Changing an antibody's contacts with a tetracycline repressor-like protein

The target was a Tetracyclin repressor-like C-terminal domain-containing protein from Micromonosporaceae: MSYYFTVSGDDVWDPALRIGHLFVSLADGAAVVLGIPSGLAPSDDDTCEVDPQVFPRFVGALFECYSESRHPVRRDLIRGILLTSLVLLDRGGLEVPPGFRGERELVEAVRLLAKAM

The starting antibody Fv, with heavy chain (HC) and light chain (LC) each numbered sequentially: VH: DVQLQESGPSLVKPSQTLSLTCSVTGDSVGNYIWSWIRKFPGNRLEYMGYVSLFGSTNYNPSLKSRISITRDTSKNQYYLDLNSVTTEDTATYYCANIYNGYWGQGTLVTVSA VL: DIVLTQSPATLSVTPGNSVSLSCRASQSVNSYLHWYQQKSHESPRLLIKYASTLQSGIPSRFRGRGRGTRFRLSINSVETEDFGMYFCQQNYRRTWTFGGGTKLEIK

All structures were computed, and every gain or loss in binding was predicted rather than measured.

The first variant carried LC Y92->R in CDR-L3, where the tyrosine only grazed target S8. It was a far poorer predicted binder than the starting design, which remained the reference. The variant could not be placed reliably on the target, a loss that so faint a contact does not explain.

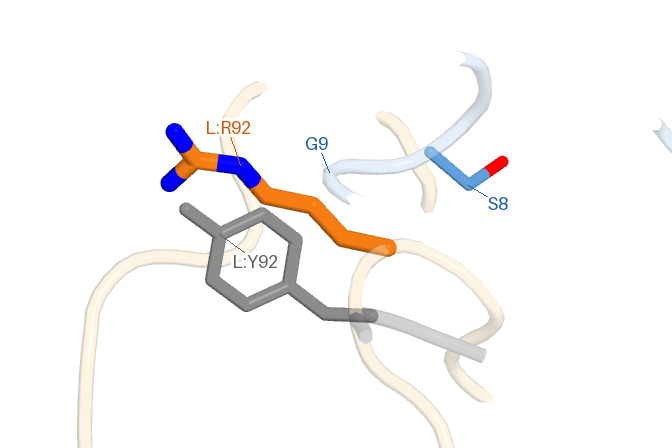
LC Y92->R overlaid on the reference pose near target S8 and G9, with the old side chain gray, the new one orange and target residues blue. Dashes in these pictures mark polar contacts in a single prediction; the description keeps to bonds found in a majority of the models.

The next variant combined HC Y32->K and I33->V in CDR-H1 with HC L53->P in CDR-H2. Y32 brushed target R101, I33 rested on target G93, and L53 lay against target V96 while its backbone hydrogen-bonded to target D90. The result was a poorer predicted binder, and the reference stood. Its pose was uncertain. Proline lacks a backbone NH and may have disturbed the bond to D90, but the other mutations could also have contributed.

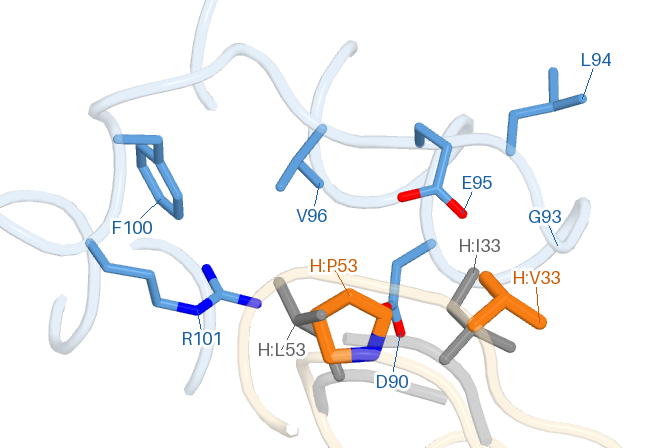
HC L53->P and I33->V, with target residues including D90, G93 and V96.

LC Y32->L replaced a CDR-L1 tyrosine that lay against target S8 and P52 and hydrogen-bonded to target E49. This made a better predicted binder, which became the reference. The pose shifted, and the leucine settled on target P52 and Q53. HC Y99 now met target L94, the LC S31 backbone bonded to Q53, and LC K49 formed a salt bridge with target E95. In exchange, HC N31 lost its backbone bond to target R101, and LC Y50 no longer rested on P52 and Q53. A smaller, nonpolar side chain probably suited the proline ring and let the antibody reseat itself.

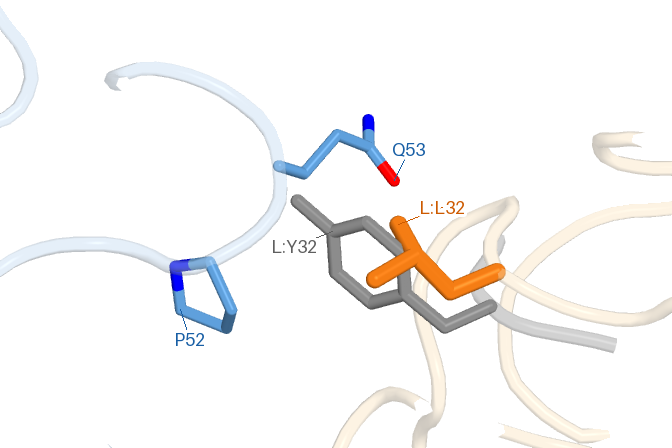
LC Y32->L beside target P52 and Q53, with the old binder overlaid on the new pose.

HC Y32->R, HC I33->L and LC Y92->L were then tried together. In the new reference, HC Y32 lay against target R101 and I33 against target G93, while LC Y92 covered target P52 and bonded through its backbone to target S8. A far poorer predicted binder resulted, and the mutations were dropped. No dependable pose emerged. An arginine beside R101 could be repelled, though the effects of the three changes cannot be separated.

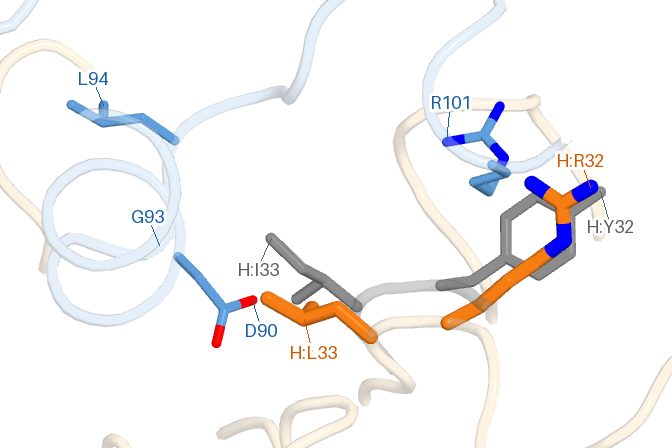
HC I33->L and Y32->R overlaid on the reference pose near target G93 and R101.

LC L32->H exchanged the leucine resting on target P52 and Q53. The histidine variant was a far poorer predicted binder, so leucine stayed. The model could not settle on a binding mode. Together with the tyrosine comparison, this suggests that the spot prefers an aliphatic side chain to a ring bearing polar atoms.

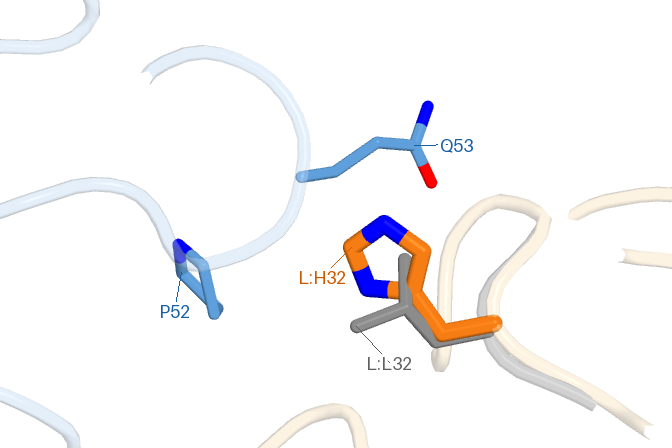
LC L32->H overlaid on the reference pose beside target P52 and Q53.

Another variant joined HC Y50->N, LC N30->D and LC Y50->F. HC Y50, in CDR-H2, rested on target G93 and hydrogen-bonded to the backbone of target R91 and G93. LC N30, in CDR-L1, touched target Q53, and LC Y50, in CDR-L2, bonded to target E95. This was a far poorer predicted binder and was set aside. Its position on the target was unresolved. Asparagine is probably too short to bond as the HC tyrosine did, and phenylalanine has no hydroxyl to offer E95, but neither change was tested alone.

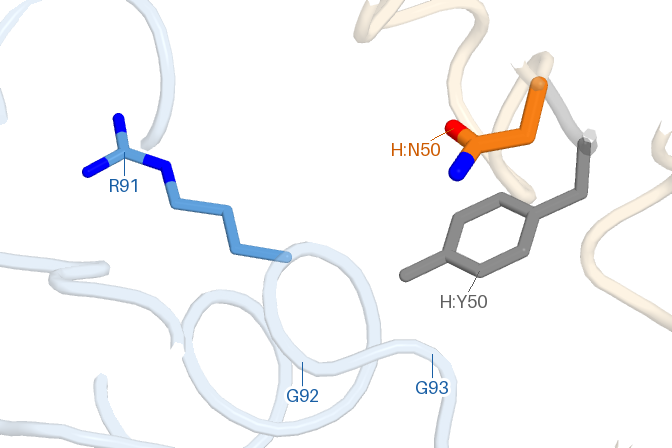
HC Y50->N beside target R91, G92 and G93.

HC N31->H, S52->D and S56->A altered CDR-H1 and CDR-H2. N31 touched target R101, S52 sat against target D90 and hydrogen-bonded to it, and S56 contacted target R91. The three gave a far poorer predicted binder, leaving the reference unchanged. No trustworthy complex was obtained. Placing an aspartate against D90 brings negative charges together, one plausible cause among the three.

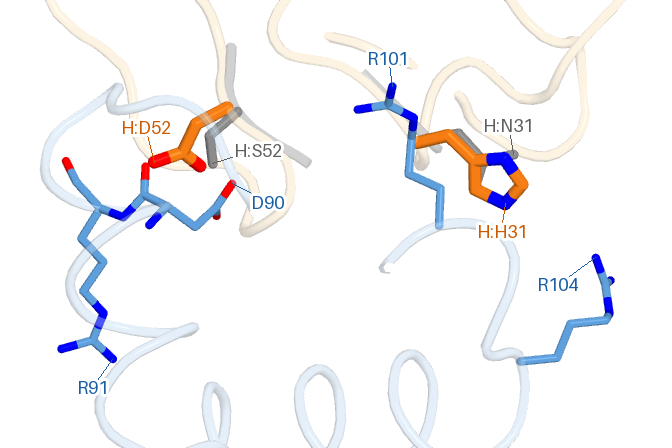
HC N31->H and S52->D overlaid on the reference pose near target D90 and R101.

HC F54->L was paired with LC R94->K. F54, in CDR-H2, lay among target D90, F100, V107, V110 and R111, with a backbone bond to D90. R94, in CDR-L3, touched target V7, D10 and G92, formed a salt bridge with D10 and bonded to the backbone of target R91. The pair produced a far better predicted binder and took over as the reference.

The leucine kept the bond to D90 and nestled against target V87, D90, V110 and R111. The lysine kept the salt bridge, leaned on target S8 with a bond between their backbones, and bonded to the G92 backbone. Nearby, HC L53 left target V96 and gained a backbone bond to R111, HC N58 bonded to D10, and LC W96 met target G93. Smaller side chains of similar character may have allowed a closer fit, although neither mutation can take the credit alone.

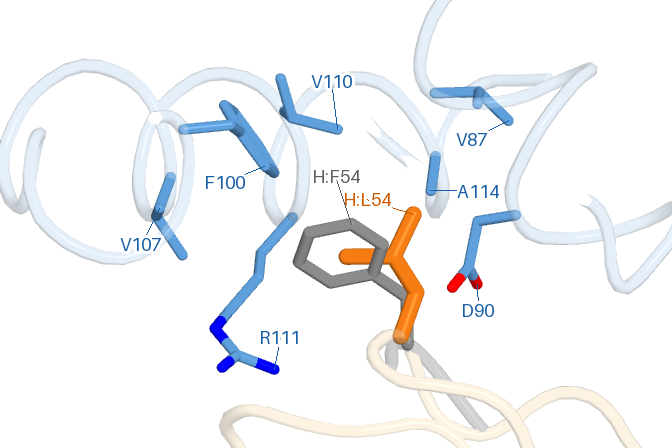
HC F54->L among target V87, D90, F100, V107, V110, R111 and A114.

Next came HC Y32->K with LC R93->L. The tyrosine rested on target R101, whereas the CDR-L3 arginine made only glancing contact with target S8, G9 and E49. Being a far poorer predicted binder, this variant was not kept. Its placement was unreliable. It added a positive charge near R101 and removed one near the acidic E49, and either might have hurt.

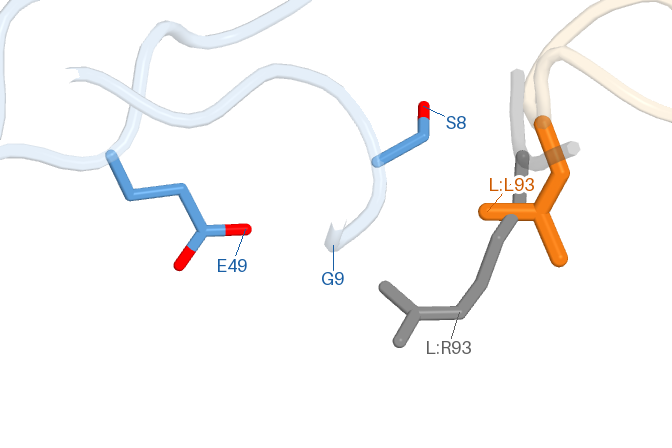
LC R93->L near target S8, G9 and E49.

HC Y32->K was then made alone, again replacing the ring against target R101. It too was a far poorer predicted binder, and the tyrosine was retained. The lysine found no lasting contact. HC I33 picked up target L94 and HC L53 picked up R101, but L53 lost its bond to target R111, and HC L54 came away from target V87 and R111. An aromatic ring can lie flat against arginine, while lysine is likely repelled, consistent with the earlier variants that put a positive charge here.

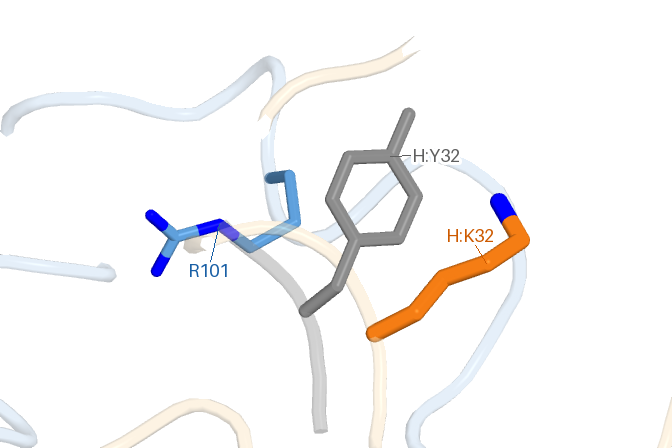
HC Y32->K beside target R101.

LC N30->R and S31->N changed neighbors in CDR-L1. N30 touched target Q53, and the S31 backbone hydrogen-bonded to it. The outcome was a far poorer predicted binder, so the reference held. No clear pose was found, and the old contacts do not reveal which mutation was responsible.

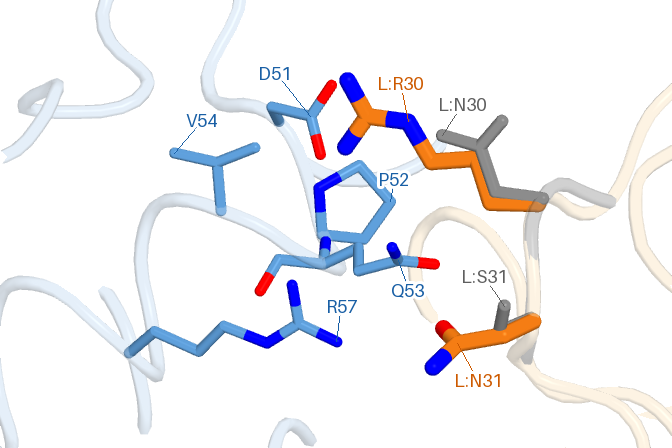
LC N30->R and S31->N overlaid on the reference pose near target D51, P52 and Q53.

A further variant contained HC L53->P, LC R93->L and LC W96->F. L53 now touched target F100 and bonded through its backbone to target D90 and R111. R93 skimmed target S8, G9 and E49, and W96, in CDR-L3, rested on target G93. This combination was rejected as a far poorer predicted binder. The modelled arrangement was doubtful. Proline could have distorted CDR-H2, and the smaller phenylalanine might have covered G93 less well.

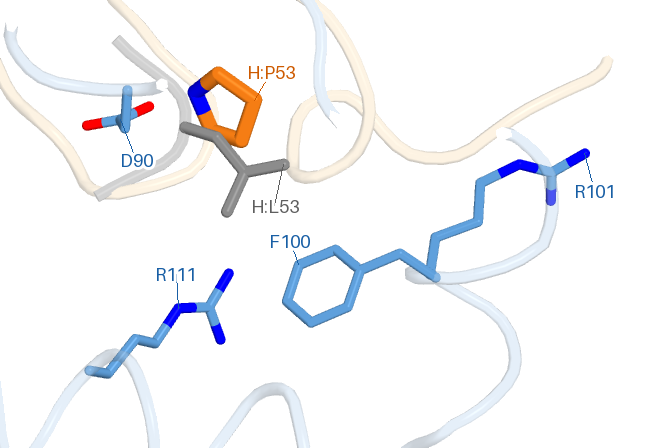
HC L53->P with target D90, F100, R101 and R111.

HC L53->P by itself tested the same leucine, with its contact to target F100 and backbone bonds to D90 and R111. Proline alone made a far poorer predicted binder and was discarded. Again the antibody had no well-defined position. A missing NH and a constrained backbone probably prevent these bonds, which would fit all the variants carrying this proline.

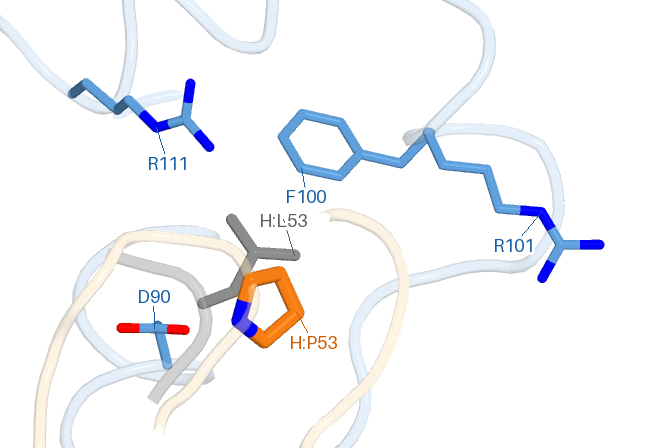
The single mutation HC L53->P near target D90, F100 and R111.

HC S52->N was combined with LC N30->D and LC Y92->F. S52 hydrogen-bonded to target D90, N30 touched target Q53, and Y92 lay on target P52 with a backbone bond to target S8. The reference was kept, as this was a far poorer predicted binder. Its docking was uncertain. Asparagine may have crowded D90, or the new aspartate may have been repelled by nearby target D51.

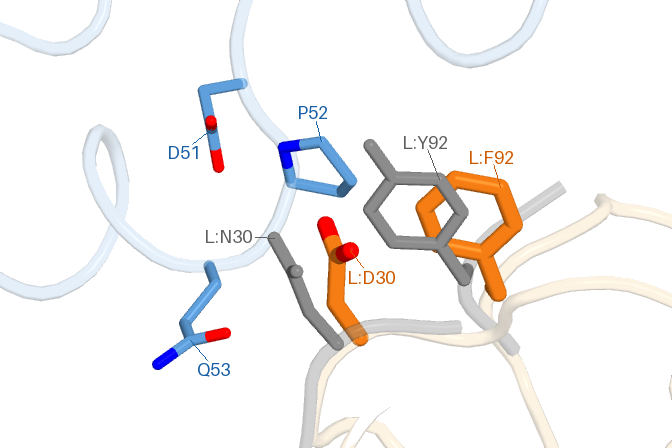
LC Y92->F and N30->D near target D51, P52 and Q53.

HC S52->A, LC N30->R and LC T95->P followed. S52 was bonded to target D90 and N30 lay against target Q53, while T95, in CDR-L3, had no consistent target contact. Together they gave a better predicted binder, the new reference.

The alanine still touched D90, without the hydrogen bond. The arginine kept contact with Q53 and added a salt bridge to target D51, and the proline stayed off the target. HC Y50 gained a bond to the target G92 backbone, while HC N31 left target R101 and HC S56 left target R91. The salt bridge is a plausible contributor, though it was not isolated. The earlier loss with LC N30->R may therefore have come from LC S31->N or from that pairing.

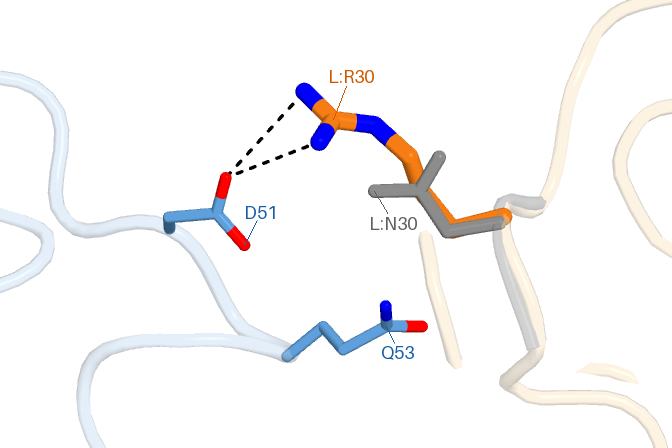
LC N30->R beside target D51 and Q53.

LC Y92->R was tried on this reference, where the tyrosine rested on target P52 and its backbone bonded to target S8. As in the starting design, arginine gave a far poorer predicted binder, and tyrosine remained. No credible pose was found. A long, charged side chain may replace a ring against proline poorly, but since the mutation also hurt when the tyrosine hardly met the target, a role in shaping the loop is possible too.

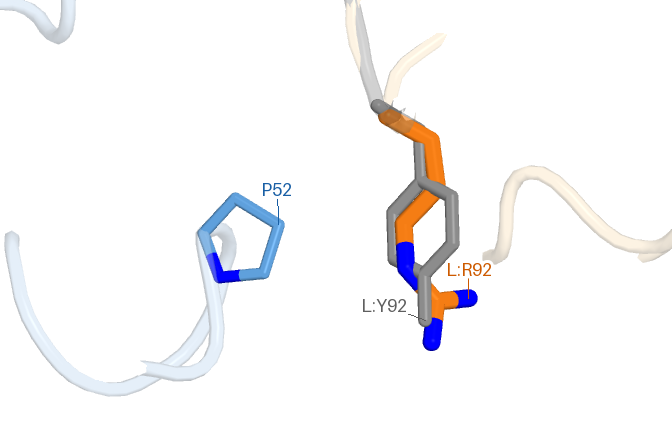
LC Y92->R overlaid on the reference pose beside target P52.

The best design overall carried HC S52->A and F54->L with LC N30->R, Y32->L, R94->K and T95->P. It was a far better predicted binder than the starting design, with a confidently modelled interface.

Its sequence was: VH: DVQLQESGPSLVKPSQTLSLTCSVTGDSVGNYIWSWIRKFPGNRLEYMGYVALLGSTNYNPSLKSRISITRDTSKNQYYLDLNSVTTEDTATYYCANIYNGYWGQGTLVTVSA VL: DIVLTQSPATLSVTPGNSVSLSCRASQSVRSLLHWYQQKSHESPRLLIKYASTLQSGIPSRFRGRGRGTRFRLSINSVETEDFGMYFCQQNYRKPWTFGGGTKLEIK

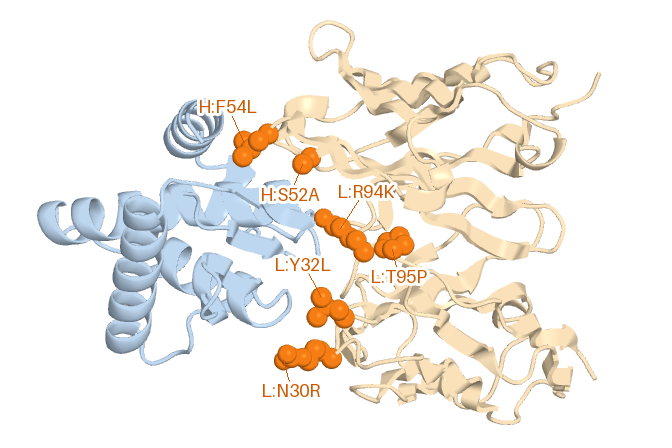
The final complex, with the target pale blue, the binder pale orange and the side chains that differ from the start as orange spheres.

Against this target, the predictions favor compact nonpolar side chains at two patches: leucine at HC 54 against target V87, V110, R111 and A114, and leucine at LC 32 against target P52 and Q53. Target D90 is held by backbone bonds from HC L53 and L54, with a small residue at HC 52. The target stretch from R91 to E95 is met by HC I33, Y50 and Y99 and by LC Y50 and W96, while tyrosines at HC 32 and LC 92 cover target R101 and P52. Positive charges are favored opposite acidic residues, with LC R30 facing target D51, LC K49 facing E95 and LC K94 facing D10.

Single mutations argue against lysine at HC 32, proline at HC 53, histidine at LC 32 and arginine at LC 92. With less certainty, since they appeared only in combinations, the predictions also disfavor aspartate near target D90 or D51 and the loss of either chain's Y50.